The starting design is an 84-residue minibinder against a PBP-family phospholipid-binding protein from an unclassified Enterobacter. Its first two helices lie against a surface made mostly of loops, with the second helix supplying most of the contacts. None of these binders has been made or assayed, so structures and binding outcomes alike are computed.

Target sequence: MFYGASVSASELFMLQSPAFADNALMEKKFAGNAKNNPNCTGENTSPALIWSNPPVNTKSFVLIMHDPEGAKGLGVTHLVAYNISPSATGIAANDLRDGKNFTGGKNTPGTTAWYGPCPPPGSGAHHYVFTLIATDVAPDLPEGLTRDELMAKLKGKALAAAGLIGRFGQ

Starting design: VSEERIEEFRRALKDLLDNLFERIDRGEDELETAAMRVGNAMDEWEENPGKAEEAVRRIERALKEHLDDEEIRRFLERLRELAR

Co-folded model of the target and the binder:
């Protein structure tokens, strides 16, 4: 008989938000407000995030928000955030909007902070995938990296990932 | 830079954005990423209207994958002329 140890949810590297449950609809206030994008109908506020049980040897966190349904499946990255302190246990409400406590990379629209959901009307609720990556990379990467450039720097140095899905449609 | 020149540039940039979003509405969804980037470049230019050359460079980068499109090339040429 093999002696199996079960892993409880309290031991898992987990990402959550007090603002929405995993795979639930996000409030409209989190949608983007870009003046020259007619699909942006929100206030561009950003949700708080909390996480638990990261790998003990984490040197920094990376947070990506990506909509794989954006551009009819070509994908749109809404947030590229990195150099997040290894001691961090979350991100406060609107810190992602305001560029606080992270280094901003370049998202698909070309900005360096939270660009909230702006899905075309009638395209259904898109899945905005938050991926938190615990890394063995010192929190000294240069600002302005794209998602792909950042991922290239993480190869061989990503320790674990946790995901959260917020949906939004209009 | 005169107010008249700024208004001409604004109008040309609006015409480009309107063209892009109208085409997306008709199903040319590959333009969506470029349209978002052009829109952001316009937002930033409106905060500093004297920097039209910088705005054009950002718009050119946003549209680099669409330069085989004659309408897009015409919009870019007009923007370049107005930014000089």
């Amino acid at each position: 008989m093999f002696y199996g140890a079960s892993v409880s949810a309290s031991e898992l590297f987990m990402l959550q938000s007090p603002a929405f449950a995993d795979n639930a609809l996000m409030e409209k206030k989190f949608a983007g407000n870009a003046k020259n994008n007619p699909n942006c109908t929100g206030e561009n506020t950003s949700p708080a995030l909390i996480w638990s049980n990261p790998p003990v040897n984490t040197k920094s966190f990376v947070l990506i928000m990506h909509d794989p349904e954006g551009a009819k499946g070509l994908g749109v990255t809404h947030l590229v955030a990195y150099n997040i302190s290894p001691s961090a246990t979350g991100i406060a409400a609107n810190d992602l909007r305001d560029g606080k406590n992270f280094t901003g990379g370049k998202n698909t629209p070309g900005t360096t902070a939270w660009y909230g959901p702006c899905p075309p009307p009638g395209s259904g609720a898109h899945h905005y995938v938050f991926t938190l990556i615990a890394t063995d990379v010192a929190p000294d990467l240069p600002e302005g990296l794209t998602r792909d450039e950042l991922m290239a720097k993480l190869k061989g140095k990503a320790l674990a990932a946790a995901g959260l899905i917020g949906r939004f449609g209009q | 830079v005169s107010e008249e020149r700024i208004e001409e540039f604004r109008r040309a940039l609006k015409d480009l954005l309107d063209n892009l979003f109208e085409r997306i509405d008709r199903g040319e969804d590959e333009l969506e990423t470029a349209a978002m980037r052009v829109g952001n470049a316009m937002d930033e230019w409106e905060e500093n209207p004297g920097k039209a050359e910088e705005a054009v460079r950002r718009i050119e980068r946003a549209l680099k994958e669409h330069l085989d499109d004659e309408e897009i090339r015409r919009f870019l040429e007009r923007l370049r002329e107005l930014a000089r």

On the binder's first helix, Leu17 and Phe21 rest against the target's Asn36–Pro38 stretch. The second helix runs from the target's Ala71 and Lys72, past Val76, Thr108, Pro109 and Tyr115, to Asn36. All mutations are in the binder, and each variant is built on and compared with the current lead, initially the starting design.

Binder Leu17 packs against target Asn36, which binder Gly39, on the second helix, only grazes. Does p.Leu17Phe + p.Gly39Ala bind better or worse than the current lead?

Prediction: Worse. The variant has no reliable modelled pose, so its contacts are unknown. Both mutations add bulk beside Asn36 and may crowd it, but this pair cannot apportion the blame.

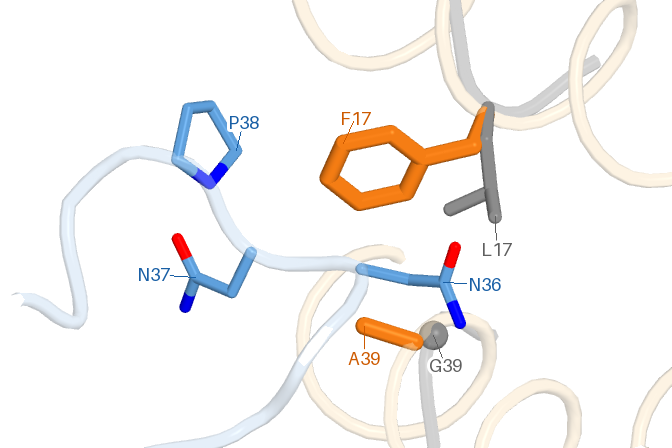
The p.Leu17Phe + p.Gly39Ala mutations near target Asn36, Asn37 and Pro38, with old side chains gray, new ones orange and target residues blue. The close-ups each come from a single predicted structure, whose polar contacts are dashed; the description keeps to bonds found in a majority of the models.

Binder Asp29, early in the second helix, lies against target Lys72, while Gly39 skims target Asn36. Would one anticipate weaker binding from p.Asp29Tyr + p.Gly39Asn?

Prediction: Yes, far weaker, and no dependable pose emerges. Removing a negative charge beside a lysine could hurt, as could putting a side chain where glycine leaves room. Both mutations are dropped.

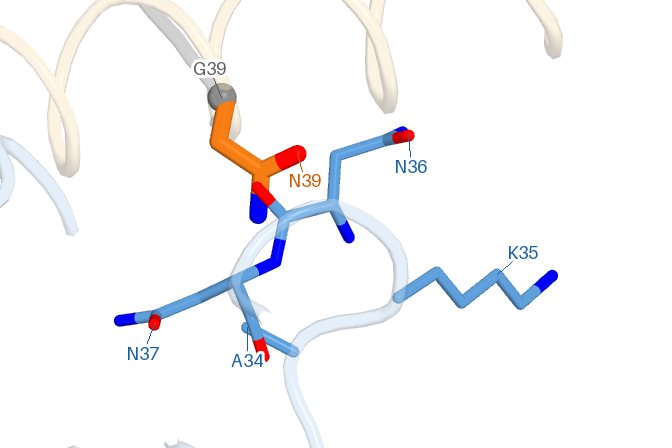
The p.Gly39Asn mutation near target Lys35, Asn36 and Asn37, with the variant superimposed on the earlier design's pose.

For p.Leu17Phe alone, which replaces the first-helix leucine touching target Asn36, in which direction does binding move?

Prediction: Sharply downward, with the binder's placement uncertain. Phenylalanine is enough to do the damage without any change at binder position 39. A rigid aromatic ring probably fits poorly in the space leucine occupies.

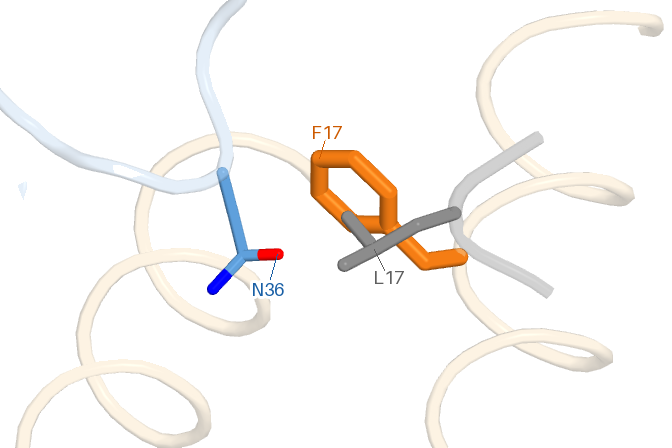
The p.Leu17Phe mutation beside target Asn36.

Binder Met36, in the middle of the second helix, nestles among target Val76, Pro109 and Tyr115. Is p.Met36Tyr a better or worse binder than the current lead?

Prediction: Worse, and its pose is unresolved. Methionine can bend to follow a largely nonpolar patch, whereas tyrosine brings a stiff ring and a hydroxyl that may be hard to accommodate.

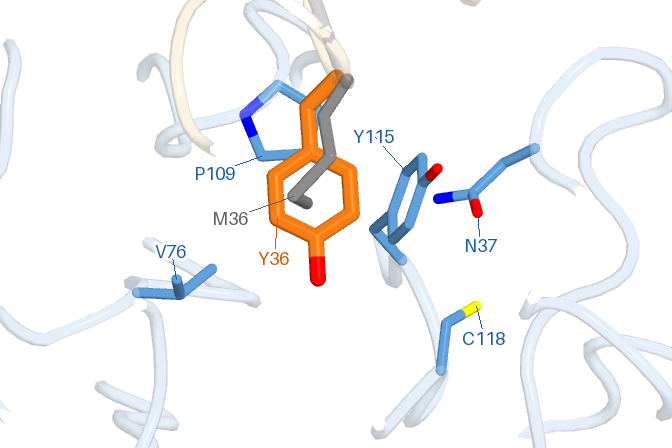
The p.Met36Tyr mutation among target Asn37, Val76, Pro109, Tyr115 and Cys118.

Binder Thr33 touches target Thr108, one helical turn from where Met36 meets target Val76, Pro109 and Tyr115. Should p.Thr33Leu + p.Met36Tyr be expected to bind less well?

Prediction: Yes, much less well, again without a trustworthy pose. The drop is greater than with tyrosine alone, which suggests that the larger leucine adds to the crowding, at least in this combination.

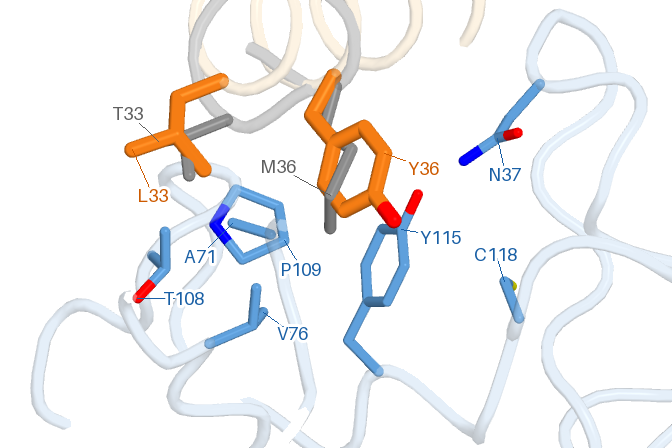
The p.Thr33Leu + p.Met36Tyr mutations near target Ala71, Val76, Thr108, Pro109 and Tyr115.

Binder Ile24, late in the first helix, has no persistent contact with the target. Which way does p.Ile24Met shift binding?

Prediction: Upward. Met24 just reaches target Asn39. A longer, unbranched side chain may settle more easily at the edge of the interface, although so light a touch hardly explains the gain. This variant becomes the current lead.

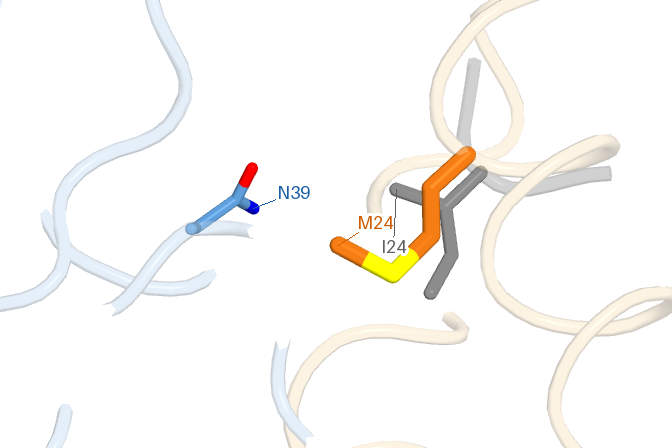
The p.Ile24Met mutation near target Asn39.

Binder Met36 still sits against target Val76, Pro109 and Tyr115. Does p.Met36Phe strengthen or weaken binding?

Prediction: It weakens binding. Phe36 keeps Val76 and Pro109 and picks up target Asn37, but loses Tyr115. Since both aromatic replacements fare worse, tyrosine's hydroxyl is unlikely to be the whole problem, and the site seems to prefer a flexible chain to a ring. Methionine stays.

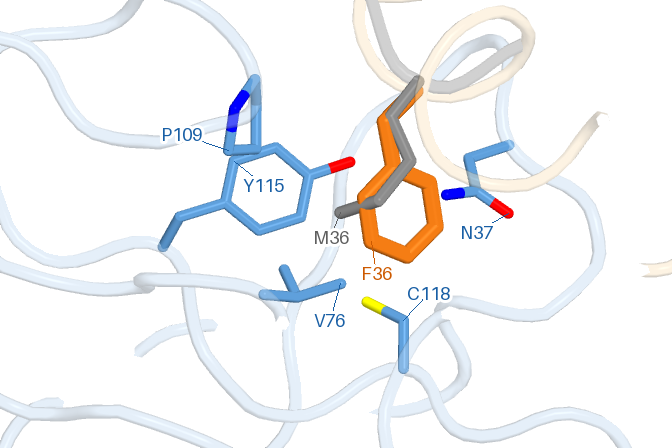
The p.Met36Phe mutation among target Asn37, Val76, Pro109, Tyr115 and Cys118.

Binder Phe21, on the first helix, covers target Asn37 and Pro38. Would one expect p.Phe21Thr to bind less well than the current lead?

Prediction: Yes, by a wide margin, and the model cannot place the binder with confidence. Aromatic rings pack well against proline, and threonine is probably too small and polar to supply that surface.

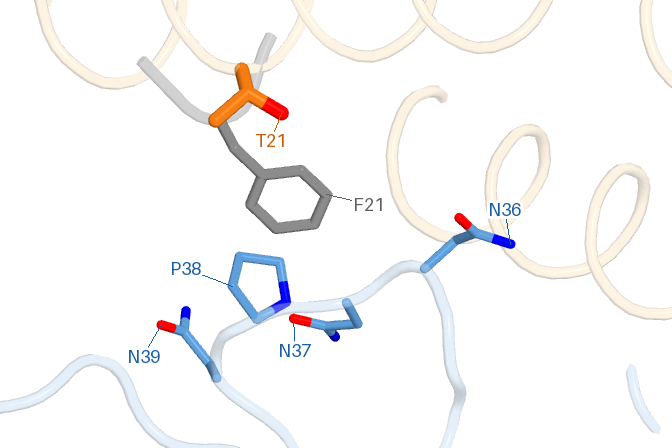
The p.Phe21Thr mutation beside target Asn36, Asn37, Pro38 and Asn39.

Binder Asp25, near the end of the first helix, makes no lasting target contact. What is the direction of any change in binding with p.Asp25Gly?

Prediction: Upward. Gly25 also stays clear of the target, so contacts do not account for the result. Glycine might ease the turn into the binder's connecting loop, but that is conjecture. The mutation joins Met24 in the current lead.

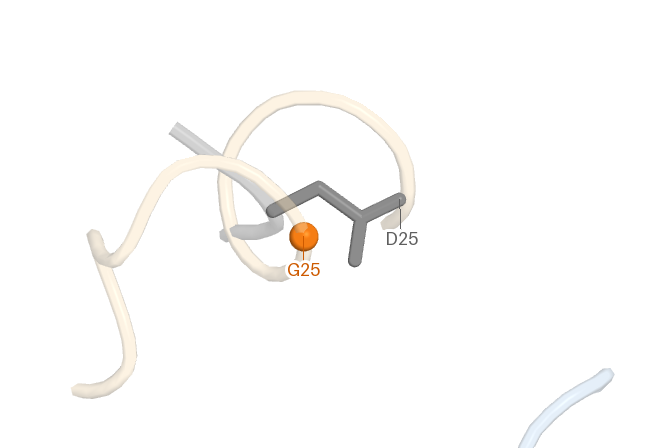
The p.Asp25Gly mutation, with no target residue near enough to be drawn.

On the second helix, binder Thr33 rests on target Thr108, and in the current lead Asn40 hydrogen-bonds to the backbone of target Pro109. Does p.Thr33Ser + p.Asn40Phe bind better or worse?

Prediction: Better. Ser33 lightly brushes target Ala71, Gly75, Val76 and Thr108, while Phe40 gives up the hydrogen bond and lies over target Gly110 and Thr111. Elsewhere, binder Asp29 gains packing against target Pro120, Glu30 against Lys72, and Glu32 against Val76.

Glycine leaves the target backbone exposed for a flat ring to cover, and the smaller serine may let the helix settle closer. Neither mutation is examined alone, so the credit belongs to the pair, and both enter the current lead.

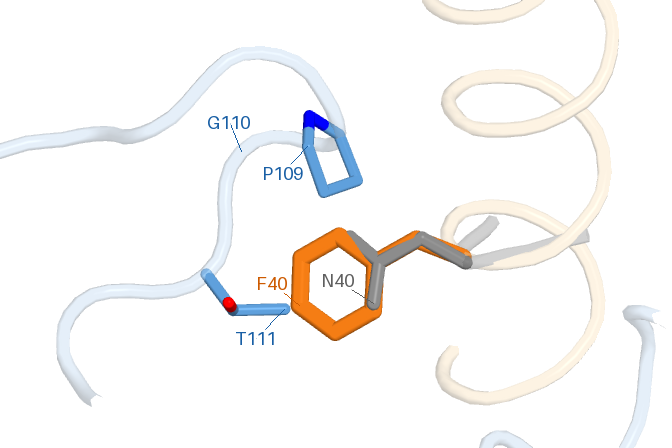
The p.Asn40Phe mutation beside target Pro109, Gly110 and Thr111.

Binder Asp43, farther along the second helix, both hydrogen-bonds to and packs against target Asn36. Is weaker binding anticipated for p.Asp43Gly?

Prediction: Yes, much weaker, with no convincing pose. Glycine removes the carboxylate that partners the asparagine and may also loosen the helix. Asp43 appears to be an anchor, and it is retained.

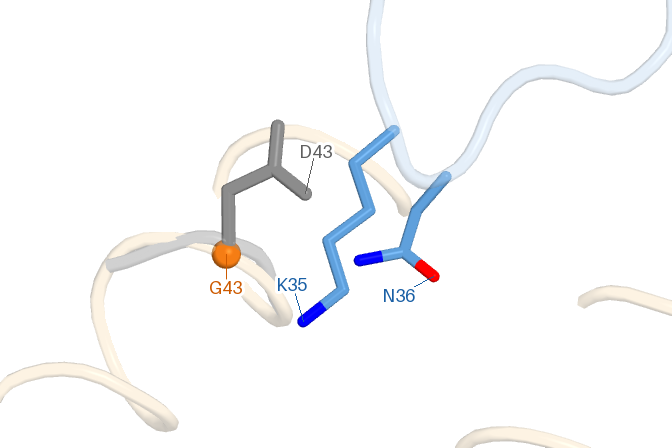
The p.Asp43Gly mutation near target Lys35 and Asn36, with the variant superimposed on the earlier design's pose.

Binder Arg37 hydrogen-bonds to the backbone of target Thr108 and leans on Thr108 and Pro109. Binder Glu46, on the same helix, forms a salt bridge with target Lys35 and a hydrogen bond with Asn36. Which way does binding go with p.Arg37Ala + p.Glu46Leu?

Prediction: Steeply downward. Ala37 retains only the packing on Pro109, and Leu46 merely grazes Asn36. Neither side chain can make hydrogen bonds or pair with a charge, which probably explains the loss, though their separate shares are unknown.

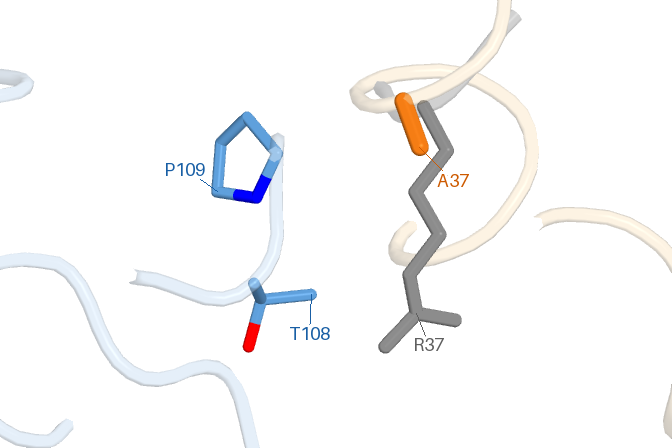
The p.Arg37Ala mutation beside target Thr108 and Pro109.

Binder Glu32, on the second helix, hydrogen-bonds to the backbone of target Ala71 and fits against Ala71, Val76 and Pro120. Is p.Glu32Ala better or worse than the current lead?

Prediction: Far worse. Ala32 keeps only a faint touch on Ala71. Binder Phe21 also loses a contact with target Asn39, Gly27 its backbone hydrogen bond to Lys72, and Asp29 its packing on Pro120. A new salt bridge from Asp29 to Lys72, and packing of Phe40 on target Ala34 and Tyr115, do not compensate. Glutamate's reach and polar tip seem to hold this end of the interface in register.

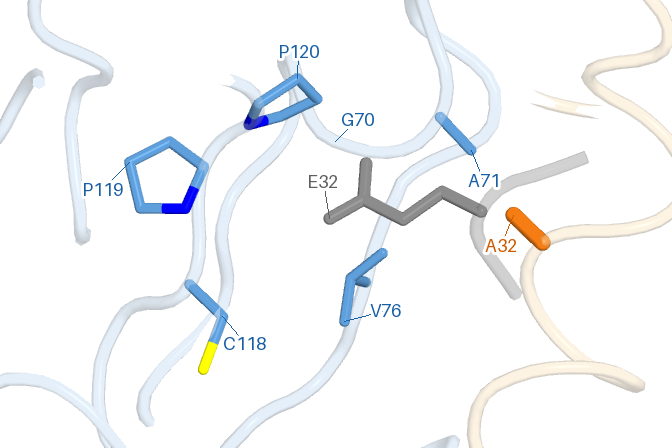
The p.Glu32Ala mutation near target Gly70, Ala71, Val76 and Pro120.

Binder Met24 now skims target Asn39 and Pro120, while Arg37 bonds to the backbone of target Thr108 and packs on Thr108 and Pro109. Would p.Met24Phe + p.Arg37Lys be expected to bind less well?

Prediction: Yes, far less well. Phe24 packs on Pro120, but Lys37 holds only Pro109 and loses the hydrogen bond despite keeping the positive charge. The binder's Phe21, Gly27 and Asp29 also lose contacts with target Asn39, Lys72 and Pro120, respectively. Arginine's longer reach and guanidinium group may matter, but the ring at position 24 could equally be shifting the binder.

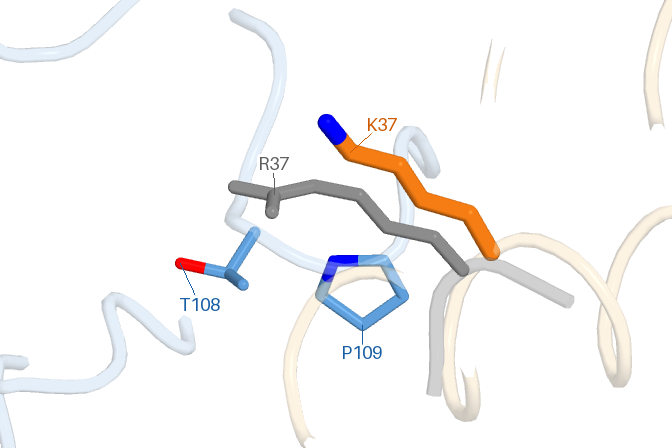
The p.Arg37Lys mutation beside target Thr108 and Pro109.

Binder Gly27, in the loop between the first two helices, hydrogen-bonds through its backbone to target Lys72. In which direction does p.Gly27Ser move binding?

Prediction: Downward. The backbone bond survives, but binder Glu30 loses its salt bridge to Lys72 while gaining contact with target Leu74. Binder Phe21 parts from target Asn39, and Asp29 from Pro120. Glycine probably allows a loop shape that positions these residues better, so it remains.

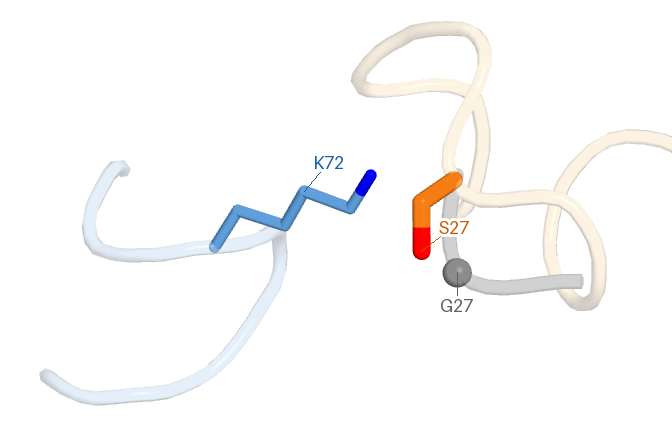
The p.Gly27Ser mutation beside target Lys72.

Binder Glu32 bonds to the backbone of target Ala71 and packs against Ala71, Val76 and Pro120. Does p.Glu32Gln bind better or worse than the current lead?

Prediction: Worse. Gln32 preserves these contacts, although binder Glu30 stops packing on target Lys72. The smaller penalty than with alanine suggests that length and hydrogen bonding do part of the job. The negative charge may do the rest, perhaps by strengthening the backbone bond or attracting the nearby Lys72.

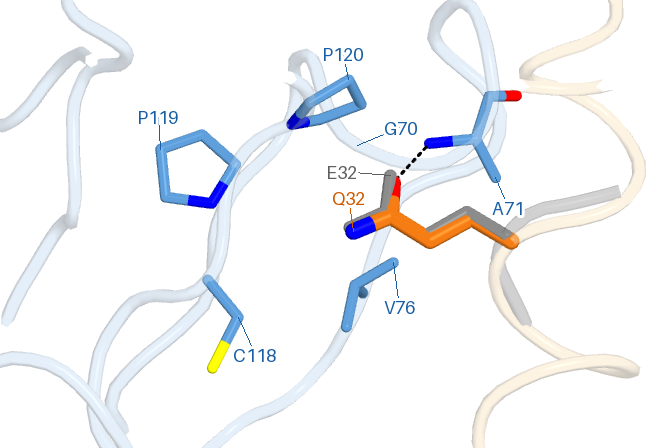
The p.Glu32Gln mutation near target Gly70, Ala71, Val76 and Pro120.

The best design overall carries p.Ile24Met + p.Asp25Gly + p.Thr33Ser + p.Asn40Phe. It is predicted to bind far better than the starting design, and its interface is modelled with confidence.

Final design: VSEERIEEFRRALKDLLDNLFERMGRGEDELESAAMRVGFAMDEWEENPGKAEEAVRRIERALKEHLDDEEIRRFLERLRELAR

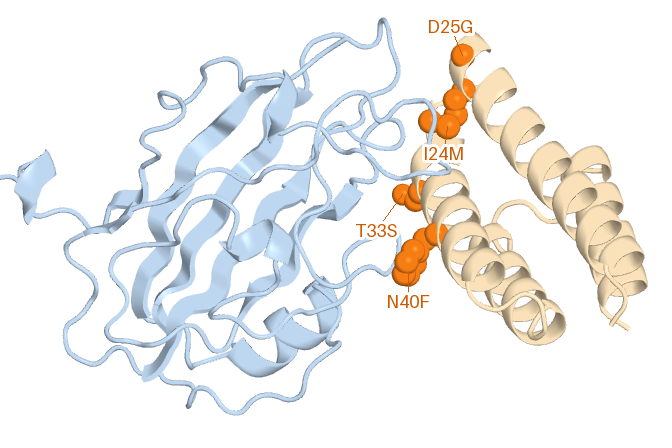
The whole final complex, with the target pale blue, the binder pale orange and side chains that differ from the start shown as orange spheres.

Against this target, the predictions favor polar anchors around closely fitted nonpolar packing. At the target's Lys35–Pro38 loop, they favor binder Asp43 bonded to Asn36, leucine at position 17, and an aromatic ring at 21 over Pro38. In the middle, they favor flexible Met36 against target Val76, Pro109 and Tyr115, and the combination of small Ser33 with Phe40, whose ring covers target Gly110 and Thr111. Near target Ala71 and Lys72, they favor a charged Glu32 and glycine at binder position 27, with Glu30 paired to the lysine. Binder Met24 and Gly25 also help in the models, for less evident reasons.

Binder Arg37, bonded to the backbone of target Thr108, and Glu46, paired with target Lys35, look worth keeping, as do Asp29 and Gly39, although each is changed only alongside another mutation. The predictions argue against aromatic rings at binder positions 17 and 36, against shrinking Phe21, Glu32 or Asp43, and against assuming that a near match, such as glutamine for Glu32 or serine for Gly27, comes free.